# Fitting a nanobody to a response regulator

A valine sits in the loop that trails from this target's last helix, where both its greasy side chain and its backbone are within a binder's reach. Beside it lie helical leucines and arginines. The target is a response regulator transcription factor from Actinomycetes, possibly just one domain of it, and the binder is a nanobody. All structures and binding outcomes here were computed, and none was measured.

Target: ATPAGNRARELARLAGQRSPGSTTGGQVELTAREREVARLAAQGLRTRDIAGRLRVSPRTVDTHLAHIYGKLGVSSRVELVRLLSVAP

Starting nanobody: EVQLVESGGGLVQPGGSLRLSCAASGRTFSNSFMAWFRQAPGQEREFVAGIILSVGYPLYADSVRGRFTNSRDNSKNTLYLQMNSLRAEDTAVYYCAALKPDPGVDRSRPENYDYWGQGTLVTVSS

A model of the two together, with the target as the first chain:
């Protein structure tokens, strides 16, 4: 078991389970806030630093990250950073 | 099958602006990465900018960051490249390209792209 390493996967799993199973045909874009959180995470900022930058709680950042992971189909911050890069 | 058609190229003075369009048709863009490449005479195609279509997240080559803005039209399968502060070295044929999402693929390499447009010429000259 890797309890410390599983948070991103658990957040992504929960977000995936709660993602709209919408059949509308529209794309599920990141919100402006989610895009900002994703950009900061891709720059290497930790959750606490992102929270401080955006003047929100770390729990709020985690909620944004869970939605981001679900929308992007990734399960870890490493995968997020790789996905948001031009080259791996 | 995806078809890509670029437009909006032309002649512009240094410091000027130009907006390119890439109209996409065919099956599904919700799972695709779309990109602009450019090719100057005698050079390889180089990555300029792209967008992860499922979430609207843009990516840029360092050489254009801050000057070019990649975006898309709501509900339309159209990708735009707004080019500001143009320089002589931006002169090239600009190509729109698309590939399926794969987080392990190098998006800067043209050989990894499945679909290409015909290109639109941008000339920056005094």
């Amino acid at each position: 078991a890797t309890p410390a390493g599983n948070r991103a996967r658990e957040l992504a799993r929960l977000a995936g389970q709660r993602s709209p199973g919408s059949t509308t045909g529209g794309q599920v874009e990141l919100t402006a806030r989610e895009r900002e959180v994703a950009r900061l995470a891709a720059q290497g900022l930790r959750t606490r630093d992102i929270a401080g930058r955006l003047r929100v709680s770390p729990r709020t950042v985690d909620t944004h990250l869970a939605h981001i992971y679900g929308k992007l189909g990734v399960s870890s911050r490493v995968e997020l950073v790789r996905l948001l890069s031009v080259a791996p | 099958e995806v078809q890509l058609v670029e437009s909006g190229g032309g002649l512009v003075q240094p410091g000027g602006s130009l907006r390119l369009s890439c109209a996409a048709s065919g099956r599904t863009f919700s799972n695709s990465f779309m990109a602009w490449f450019r090719q100057a005479p005698g050079q390889e195609r180089e990555f300029v900018a792209g967008i992860i279509l499922s979430v609207g997240y843009p990516l840029y080559a360092d050489s254009v960051r801050g000057r070019f803005t990649n975006s898309r039209d709501n509900s339309k399968n159209t990708l735009y490249l707004q080019m500001n502060s143009l320089r002589a070295e931006d002169t090239a044929v600009y190509y729109c390209a698309a590939l399926k999402p794969d987080p392990g693929v190098d998006r800067s390499r043209p050989e990894n792209y499945d679909y290409w447009g015909q290109g639109t010429l941008v000339t920056v000259s005094s």

Numbering runs sequentially along each chain, without an antibody scheme. In the starting model, the nanobody's CDR2 loop lay against target Leu30, Lys71, Leu72, Leu83 and Leu84. Its CDR3 followed the target's tail, and framework residues Phe47 and Arg72 met target Val86 and Glu29, respectively. Every edit was made to the nanobody, and each mutant was built on the baseline, the best design up to that point.

## 1. Positions 54, 57, 106 and 108

Following serine 54 to leucine, tyrosine 57 to methionine, aspartate 106 to leucine and serine 108 to leucine, the nanobody was predicted to bind less tightly. Tyr57 in CDR2 had rested on target Leu84, and Asp106 in CDR3 on target Ala87 and Pro88, while both serines only grazed the target. The mutant had no reliable binding pose, so the loss could not be traced to one edit.

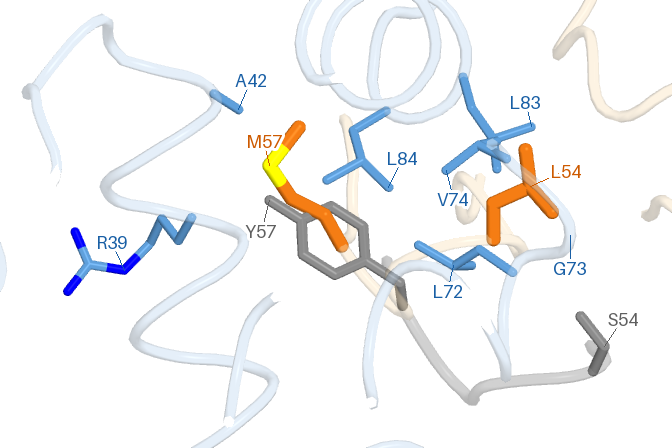
Tyrosine 57 to methionine and serine 54 to leucine on the earlier pose near target Leu72, Leu83 and Leu84, with old side chains gray, new ones orange and target residues blue. Throughout, dashed lines are the polar contacts of just the one model drawn; only those that persist from model to model count as bonds in the text.

## 2. Positions 57 and 59

With tyrosine 57 to arginine and leucine 59 to glycine, affinity was estimated to be lower than the baseline's. Both CDR2 residues had covered target Leu84, and Leu59 also reached Val86. No convincing complex emerged, perhaps because a charge and a missing side chain left that hydrophobic patch poorly covered.

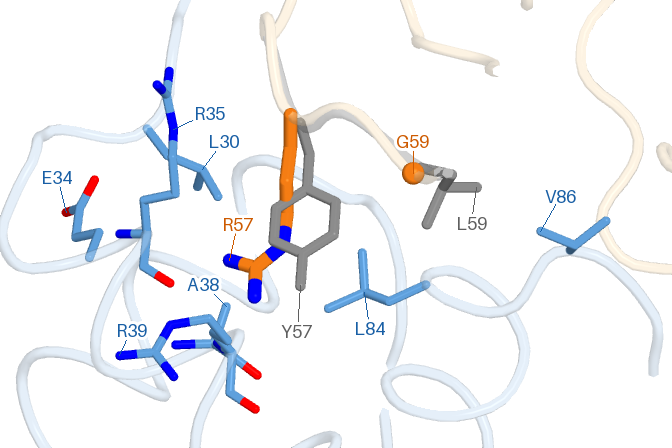
Tyrosine 57 to arginine and leucine 59 to glycine on the earlier pose, near target Arg35, Leu84 and Val86.

## 3. Position 52

After isoleucine 52 to valine, the nanobody was expected to bind about as before. The shorter CDR2 side chain touched target Leu84 in place of Leu83, and binder Leu59 picked up target Ser85. Trading one leucine neighbor for another seemed an even exchange, and the baseline stood.

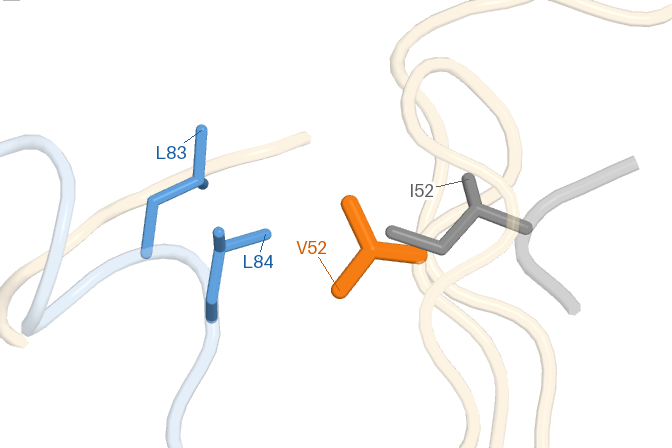
Isoleucine 52 to valine beside target Leu83 and Leu84.

## 4. Position 53

Leucine 53 to threonine gave roughly unchanged predicted affinity. Neither side chain at this CDR2 position made lasting contact with the target, which probably explained the tolerance. The edit was not kept.

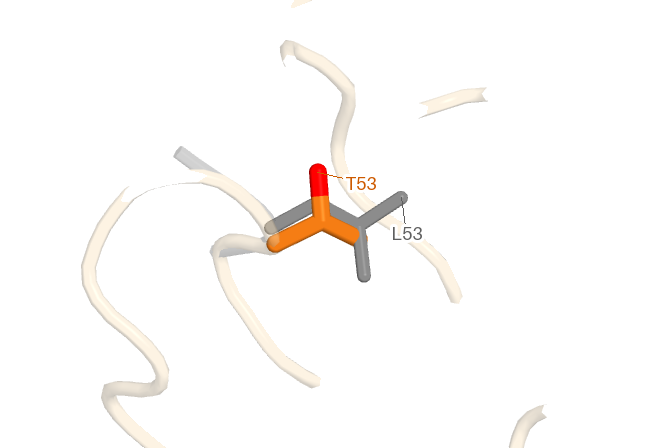
Leucine 53 to threonine, with the old binder laid onto the new pose and no target residue close enough to draw.

## 5. Position 104

The nanobody was modified through glycine 104 to isoleucine, and its computed affinity held steady. Gly104 in CDR3 had brushed target Pro88. The pose shifted and the isoleucine found no stable partner, so the baseline was retained.

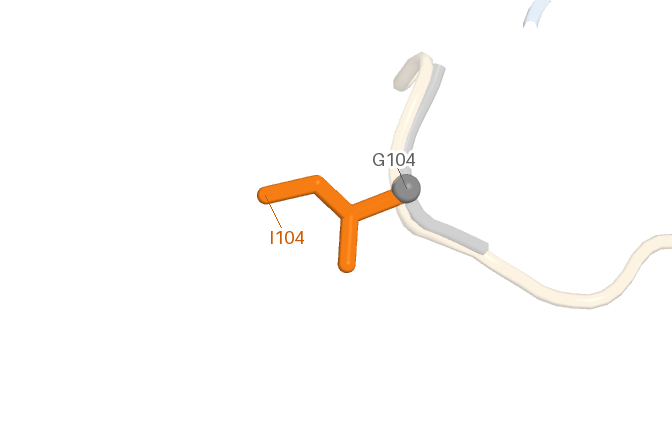
Glycine 104 to isoleucine, with the old binder laid onto the new pose and no target residue within drawing range.

## 6. Positions 53 and 107

Introduced together, leucine 53 to glutamate and arginine 107 to glutamate compromised predicted affinity. Leu53 had no regular partner, but Arg107 in CDR3 had hydrogen-bonded to the backbone of target Leu83 and Ser85, and had both lain against Val86 and paired backbones with it. The mutant could not be placed reliably. Glutamate cannot donate side-chain hydrogen bonds to backbone carbonyls, making position 107 the likelier cause, though the edits were not separated.

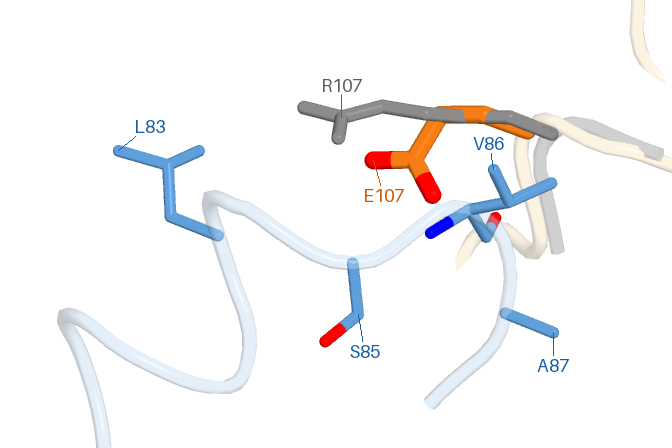
Arginine 107 to glutamate on the earlier pose, near target Leu83, Ser85 and Val86.

## 7. Position 103

Following proline 103 to alanine, the nanobody was expected to bind more tightly. Pro103 had only skimmed target Arg82, Leu83 and Pro88, and the alanine made no steady contact, so its own contacts did not explain the gain. The pose shifted, possibly because CDR3 was freed from the proline ring's constraint. This mutant became the baseline.

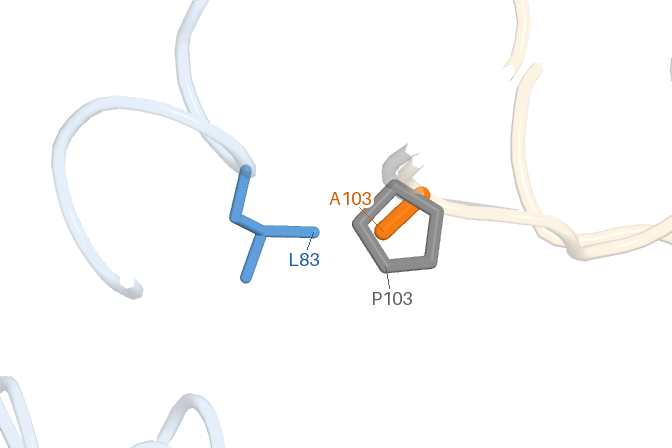
Proline 103 to alanine near target Leu83, with the old binder laid onto the new pose.

## 8. Positions 52, 55, 101 and 107

The mutant combining isoleucine 52 to arginine, valine 55 to glycine, proline 101 to valine and arginine 107 to tyrosine had an estimated affinity far below the baseline's. Ile52 had touched target Leu84, while Val55 in CDR2 had paired backbones with target Leu30 and nestled against Leu30, Lys71 and Leu72. Pro101 in CDR3 had no steady partner. With Arg107 also gone from the target's tail, both loops were disturbed, and no credible pose remained.

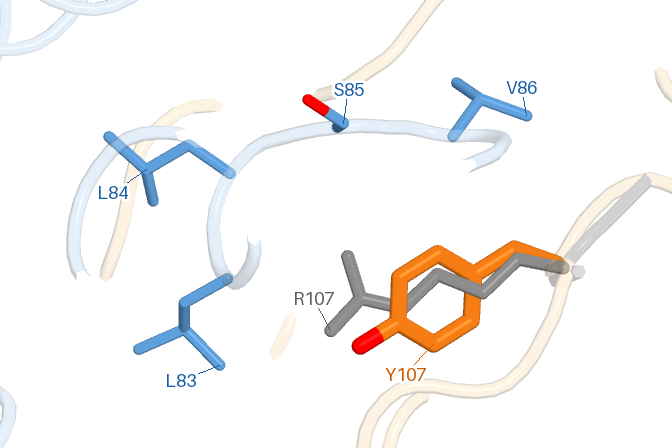
Arginine 107 to tyrosine on the earlier pose, beside target Leu83 through Val86.

## 9. Position 53

After leucine 53 to proline, the nanobody was predicted to bind more loosely. Position 53 still made no steady contact, but the pose moved. Binder Val55 lost its backbone hydrogen bond to target Leu30, and binder Arg72 its salt bridge to target Glu29. Since threonine had been tolerated here, proline probably acted by distorting the CDR2 backbone.

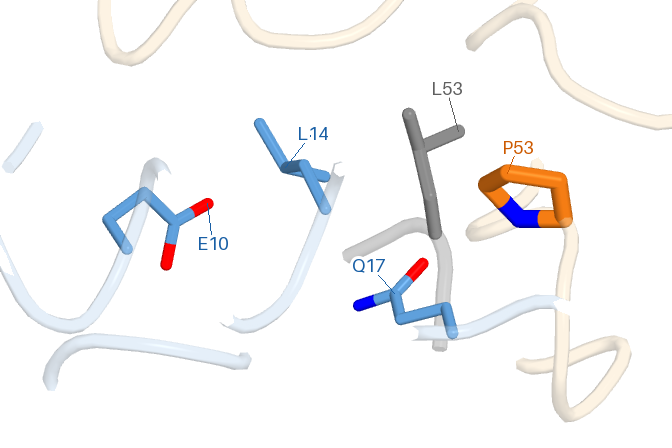
Leucine 53 to proline, shown with target Glu10, Leu14 and Gln17.

## 10. Positions 56 and 57

Glycine 56 to arginine with tyrosine 57 to threonine brought a large predicted loss of affinity. In this baseline, Tyr57 spread across target Leu30, Arg35, Ala38, Arg39 and Leu84, and Gly56 lay lightly against Glu29 and Arg35. The mutant found no dependable pose. Threonine may have been too small for that surface, and the new arginine may have been repelled by the target's own.

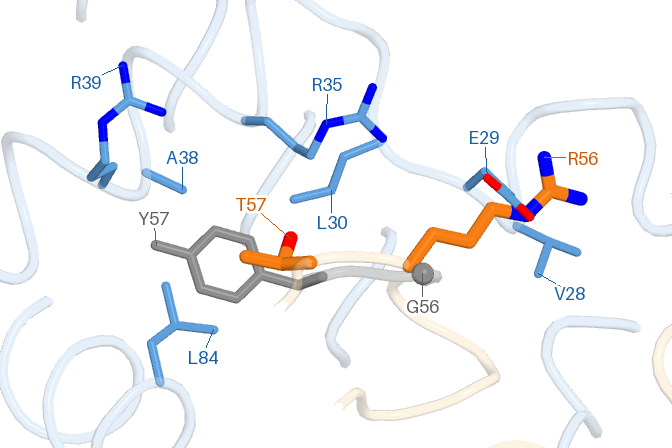
Tyrosine 57 to threonine and glycine 56 to arginine on the earlier pose, near target Arg35, Arg39 and Leu84.

## 11. Positions 56, 105, 106 and 107

The next edits were glycine 56 to alanine, valine 105 to leucine, aspartate 106 to serine and arginine 107 to glutamate, and computed affinity fell sharply. Gly56 had grazed target Glu29 and Arg35, Val105 had grazed Val86 and Pro88, and Asp106 had rested on Ala87. No trustworthy pose was found. Losing Arg107's hydrogen bonds was again a plausible but unisolated cause.

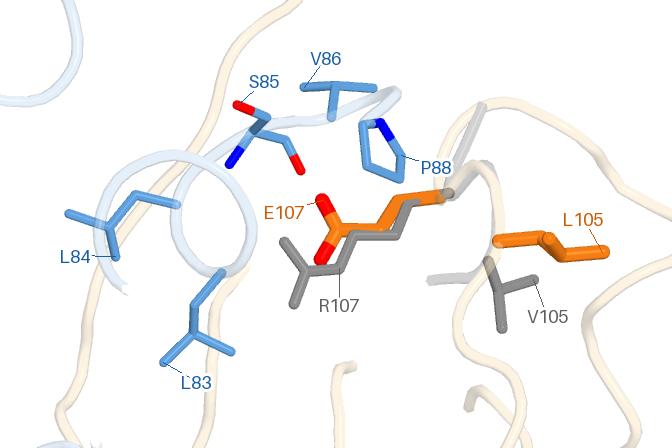
Arginine 107 to glutamate and valine 105 to leucine on the earlier pose, near target Leu83, Val86 and Pro88.

## 12. Position 107

Introduced alone, arginine 107 to threonine severely compromised predicted affinity and left the pose uncertain. This isolated the position's importance. Arginine had reached the backbone of target Leu83 and Ser85, where carbonyls at a helix end typically welcome a positive hydrogen-bond donor. Short, neutral threonine presumably could not fill that role.

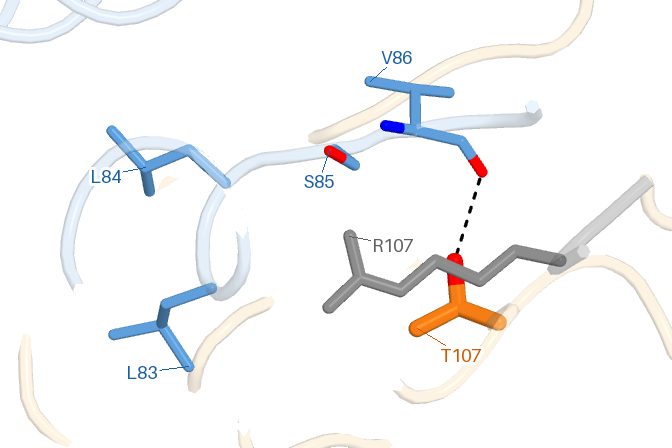
Arginine 107 to threonine beside target Leu83 through Val86.

## 13. Positions 56 and 107

Following glycine 56 to aspartate and arginine 107 to lysine, the nanobody was predicted to bind more tightly. Lysine, also long and positive, preserved the arginine's contacts. Where glycine had hardly touched, Asp56 formed a salt bridge and a backbone hydrogen bond with target Arg39.

As the pose shifted, binder Val55 gained target Leu84 but lost its backbone bond to Leu30. Binder Tyr57 exchanged target Arg35 for Ala42, Leu59 gained target Ser85, and Arg72 lost its bridge to target Glu29. The new charge pair plausibly helped, although neither edit was tested alone. Both entered the baseline.

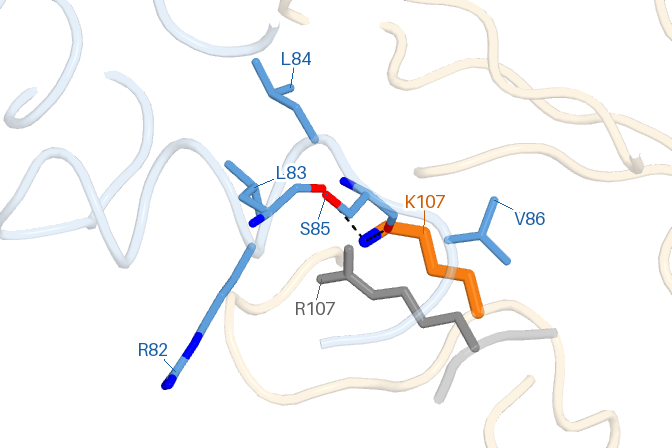
Arginine 107 to lysine beside target Arg82 through Val86.

## 14. Positions 54, 57, 101 and 103

With serine 54 to asparagine, tyrosine 57 to phenylalanine, proline 101 to serine and alanine 103 to glutamate, estimated affinity was much lower than the baseline's. Ala103 had by now settled against target Glu79, and Glu103 lost that contact, perhaps through charge repulsion. Ser101 lost proline's light touch on target Leu83, and Asn54 grazed only target Val28, no longer Leu30 or Leu72.

In the shifted pose, Phe57 kept target Leu84 but swapped Arg39 and Ala42 for Leu30, Arg35 and Ala38. Binder Asp56 approached the like charge of target Glu29, while Val55 and Leu59 lost target Leu84 and Ser85, respectively. No single edit could be blamed.

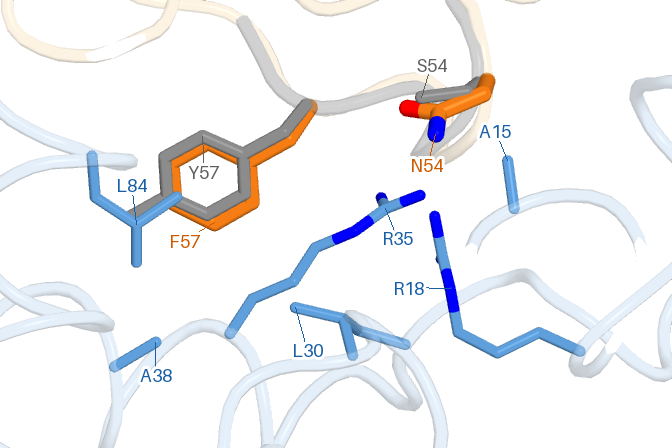
Tyrosine 57 to phenylalanine and serine 54 to asparagine near target Leu30, Arg35 and Leu84, with the old binder laid onto the new pose.

## 15. Position 59

After leucine 59 to asparagine, modelled binding was looser. Leucine had covered target Leu84, Ser85 and Val86. Asparagine hydrogen-bonded to the backbone of Leu84 and Val86 but stopped packing against Leu84. Binder Ile52 gained target Leu83 and Tyr57 bonded to target Ala42's backbone, yet Val55 lost target Leu72, Asp106 lost target Ala87, and Arg72 neared the like-charged target Arg35. The added hydrogen bonds apparently did not repay the lost hydrophobic cover.

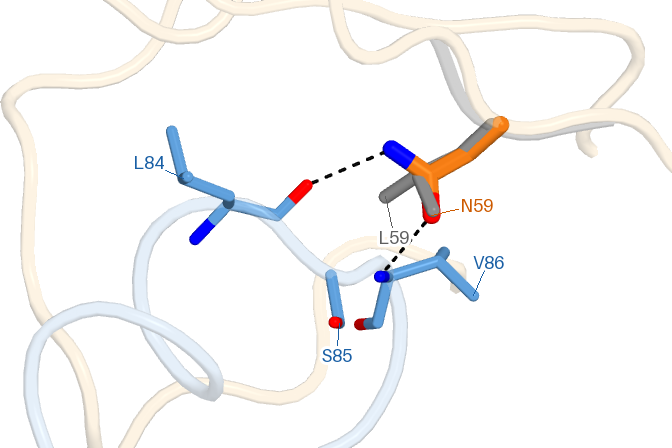
Leucine 59 to asparagine beside target Leu84, Ser85 and Val86, with the old binder laid onto the new pose.

## 16. Positions 55, 100, 101 and 114

Valine 55 to tryptophan, lysine 100 to arginine, proline 101 to tyrosine and aspartate 114 to serine together gave a predicted affinity gain. Val55 had touched target Leu30, Leu72 and Leu84, with a backbone bond to Arg39. Trp55 lost that bond but extended the packing to Arg35, Ala38 and Arg39. Tyr101 turned a glancing contact into packing on target Leu72 and Leu83, and hydrogen-bonded to Leu72's backbone. CDR3 positions 100 and 114 had no steady contact before or after.

The pose shifted, bringing binder Ser30 onto target Lys71, moving Ile52 from target Leu84 to Leu83, and bonding Ser54 to target Val28's backbone. Binder Tyr57 left target Arg39 and Ala42. The aromatics probably filled the hydrophobic surface better, but all four edits shared the credit and were carried forward.

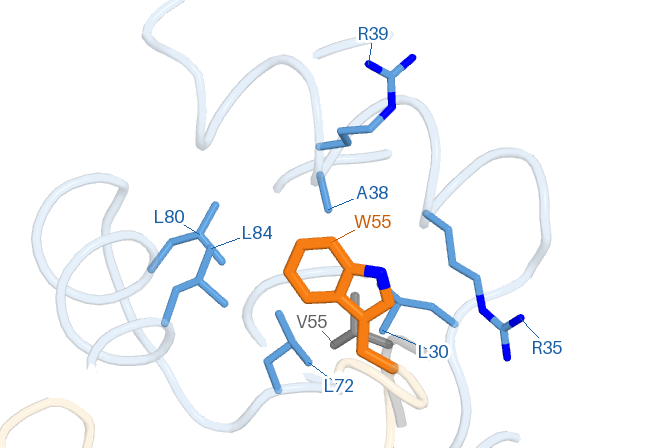
Valine 55 to tryptophan among target Leu30, Arg35, Ala38, Arg39, Leu72 and Leu84.

## 17. Positions 54 and 107

The nanobody was modified through serine 54 to asparagine and lysine 107 to leucine, and its computed affinity dropped steeply. Asn54 kept serine's hydrogen bonds to the backbone of target Val28, Leu30 and Lys71, and added contact with Glu29. Leu107 still touched target Leu83 but lost all of lysine's hydrogen bonds and its contact with Val86, making it the likelier cause. Binder Ser30 also left target Lys71, and Asp56 lost both a salt bridge to target Arg35 and its unfavorable proximity to Glu29.

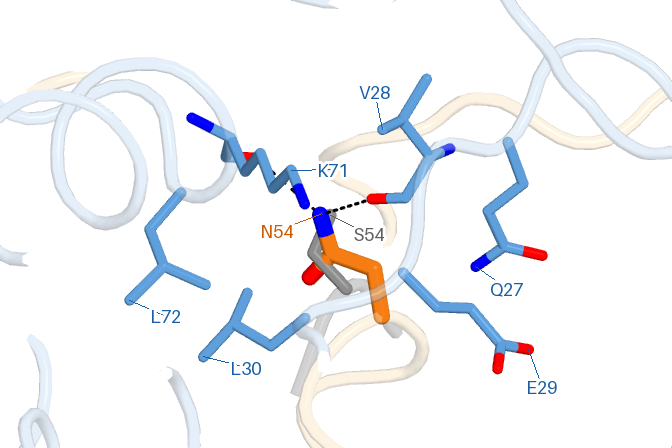
Serine 54 to asparagine beside target Val28, Glu29, Leu30 and Lys71.

## What this target wants

The best design was mutant 16, which carried Trp55, Asp56, Arg100, Tyr101, Ala103, Lys107 and Ser114. It had a confidently modelled interface and was predicted to bind far better than the start.

Final nanobody: EVQLVESGGGLVQPGGSLRLSCAASGRTFSNSFMAWFRQAPGQEREFVAGIILSWDYPLYADSVRGRFTNSRDNSKNTLYLQMNSLRAEDTAVYYCAALRYDAGVDKSRPENYSYWGQGTLVTVSS

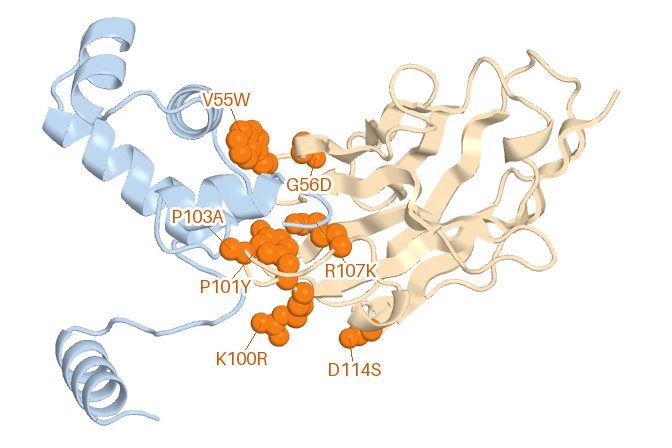
The final complex, with the target pale blue, the binder pale orange and side chains that differ from the start as orange spheres.

The predictions favored a long, positive donor at binder position 107, either arginine or lysine, to grip the target backbone at Leu83 and Ser85 while lying along Val86. They also favored hydrophobic cover for the target's leucines and valine: isoleucine or valine at 52, tyrosine at 57, leucine at 59 and the unedited Phe47. Aromatics at 55 and 101 were favored as part of a group of edits.

Around that core, the best model placed binder Ser54 against the target's backbone, Asp56 by target Arg35, Arg72 by target Glu29, and a small alanine at 103 against target Glu79. The predictions argued against acidic or neutral residues at 107, a polar replacement for Leu59 and proline at 53, and, less directly, against a positive charge at 56 or a negative one at 103.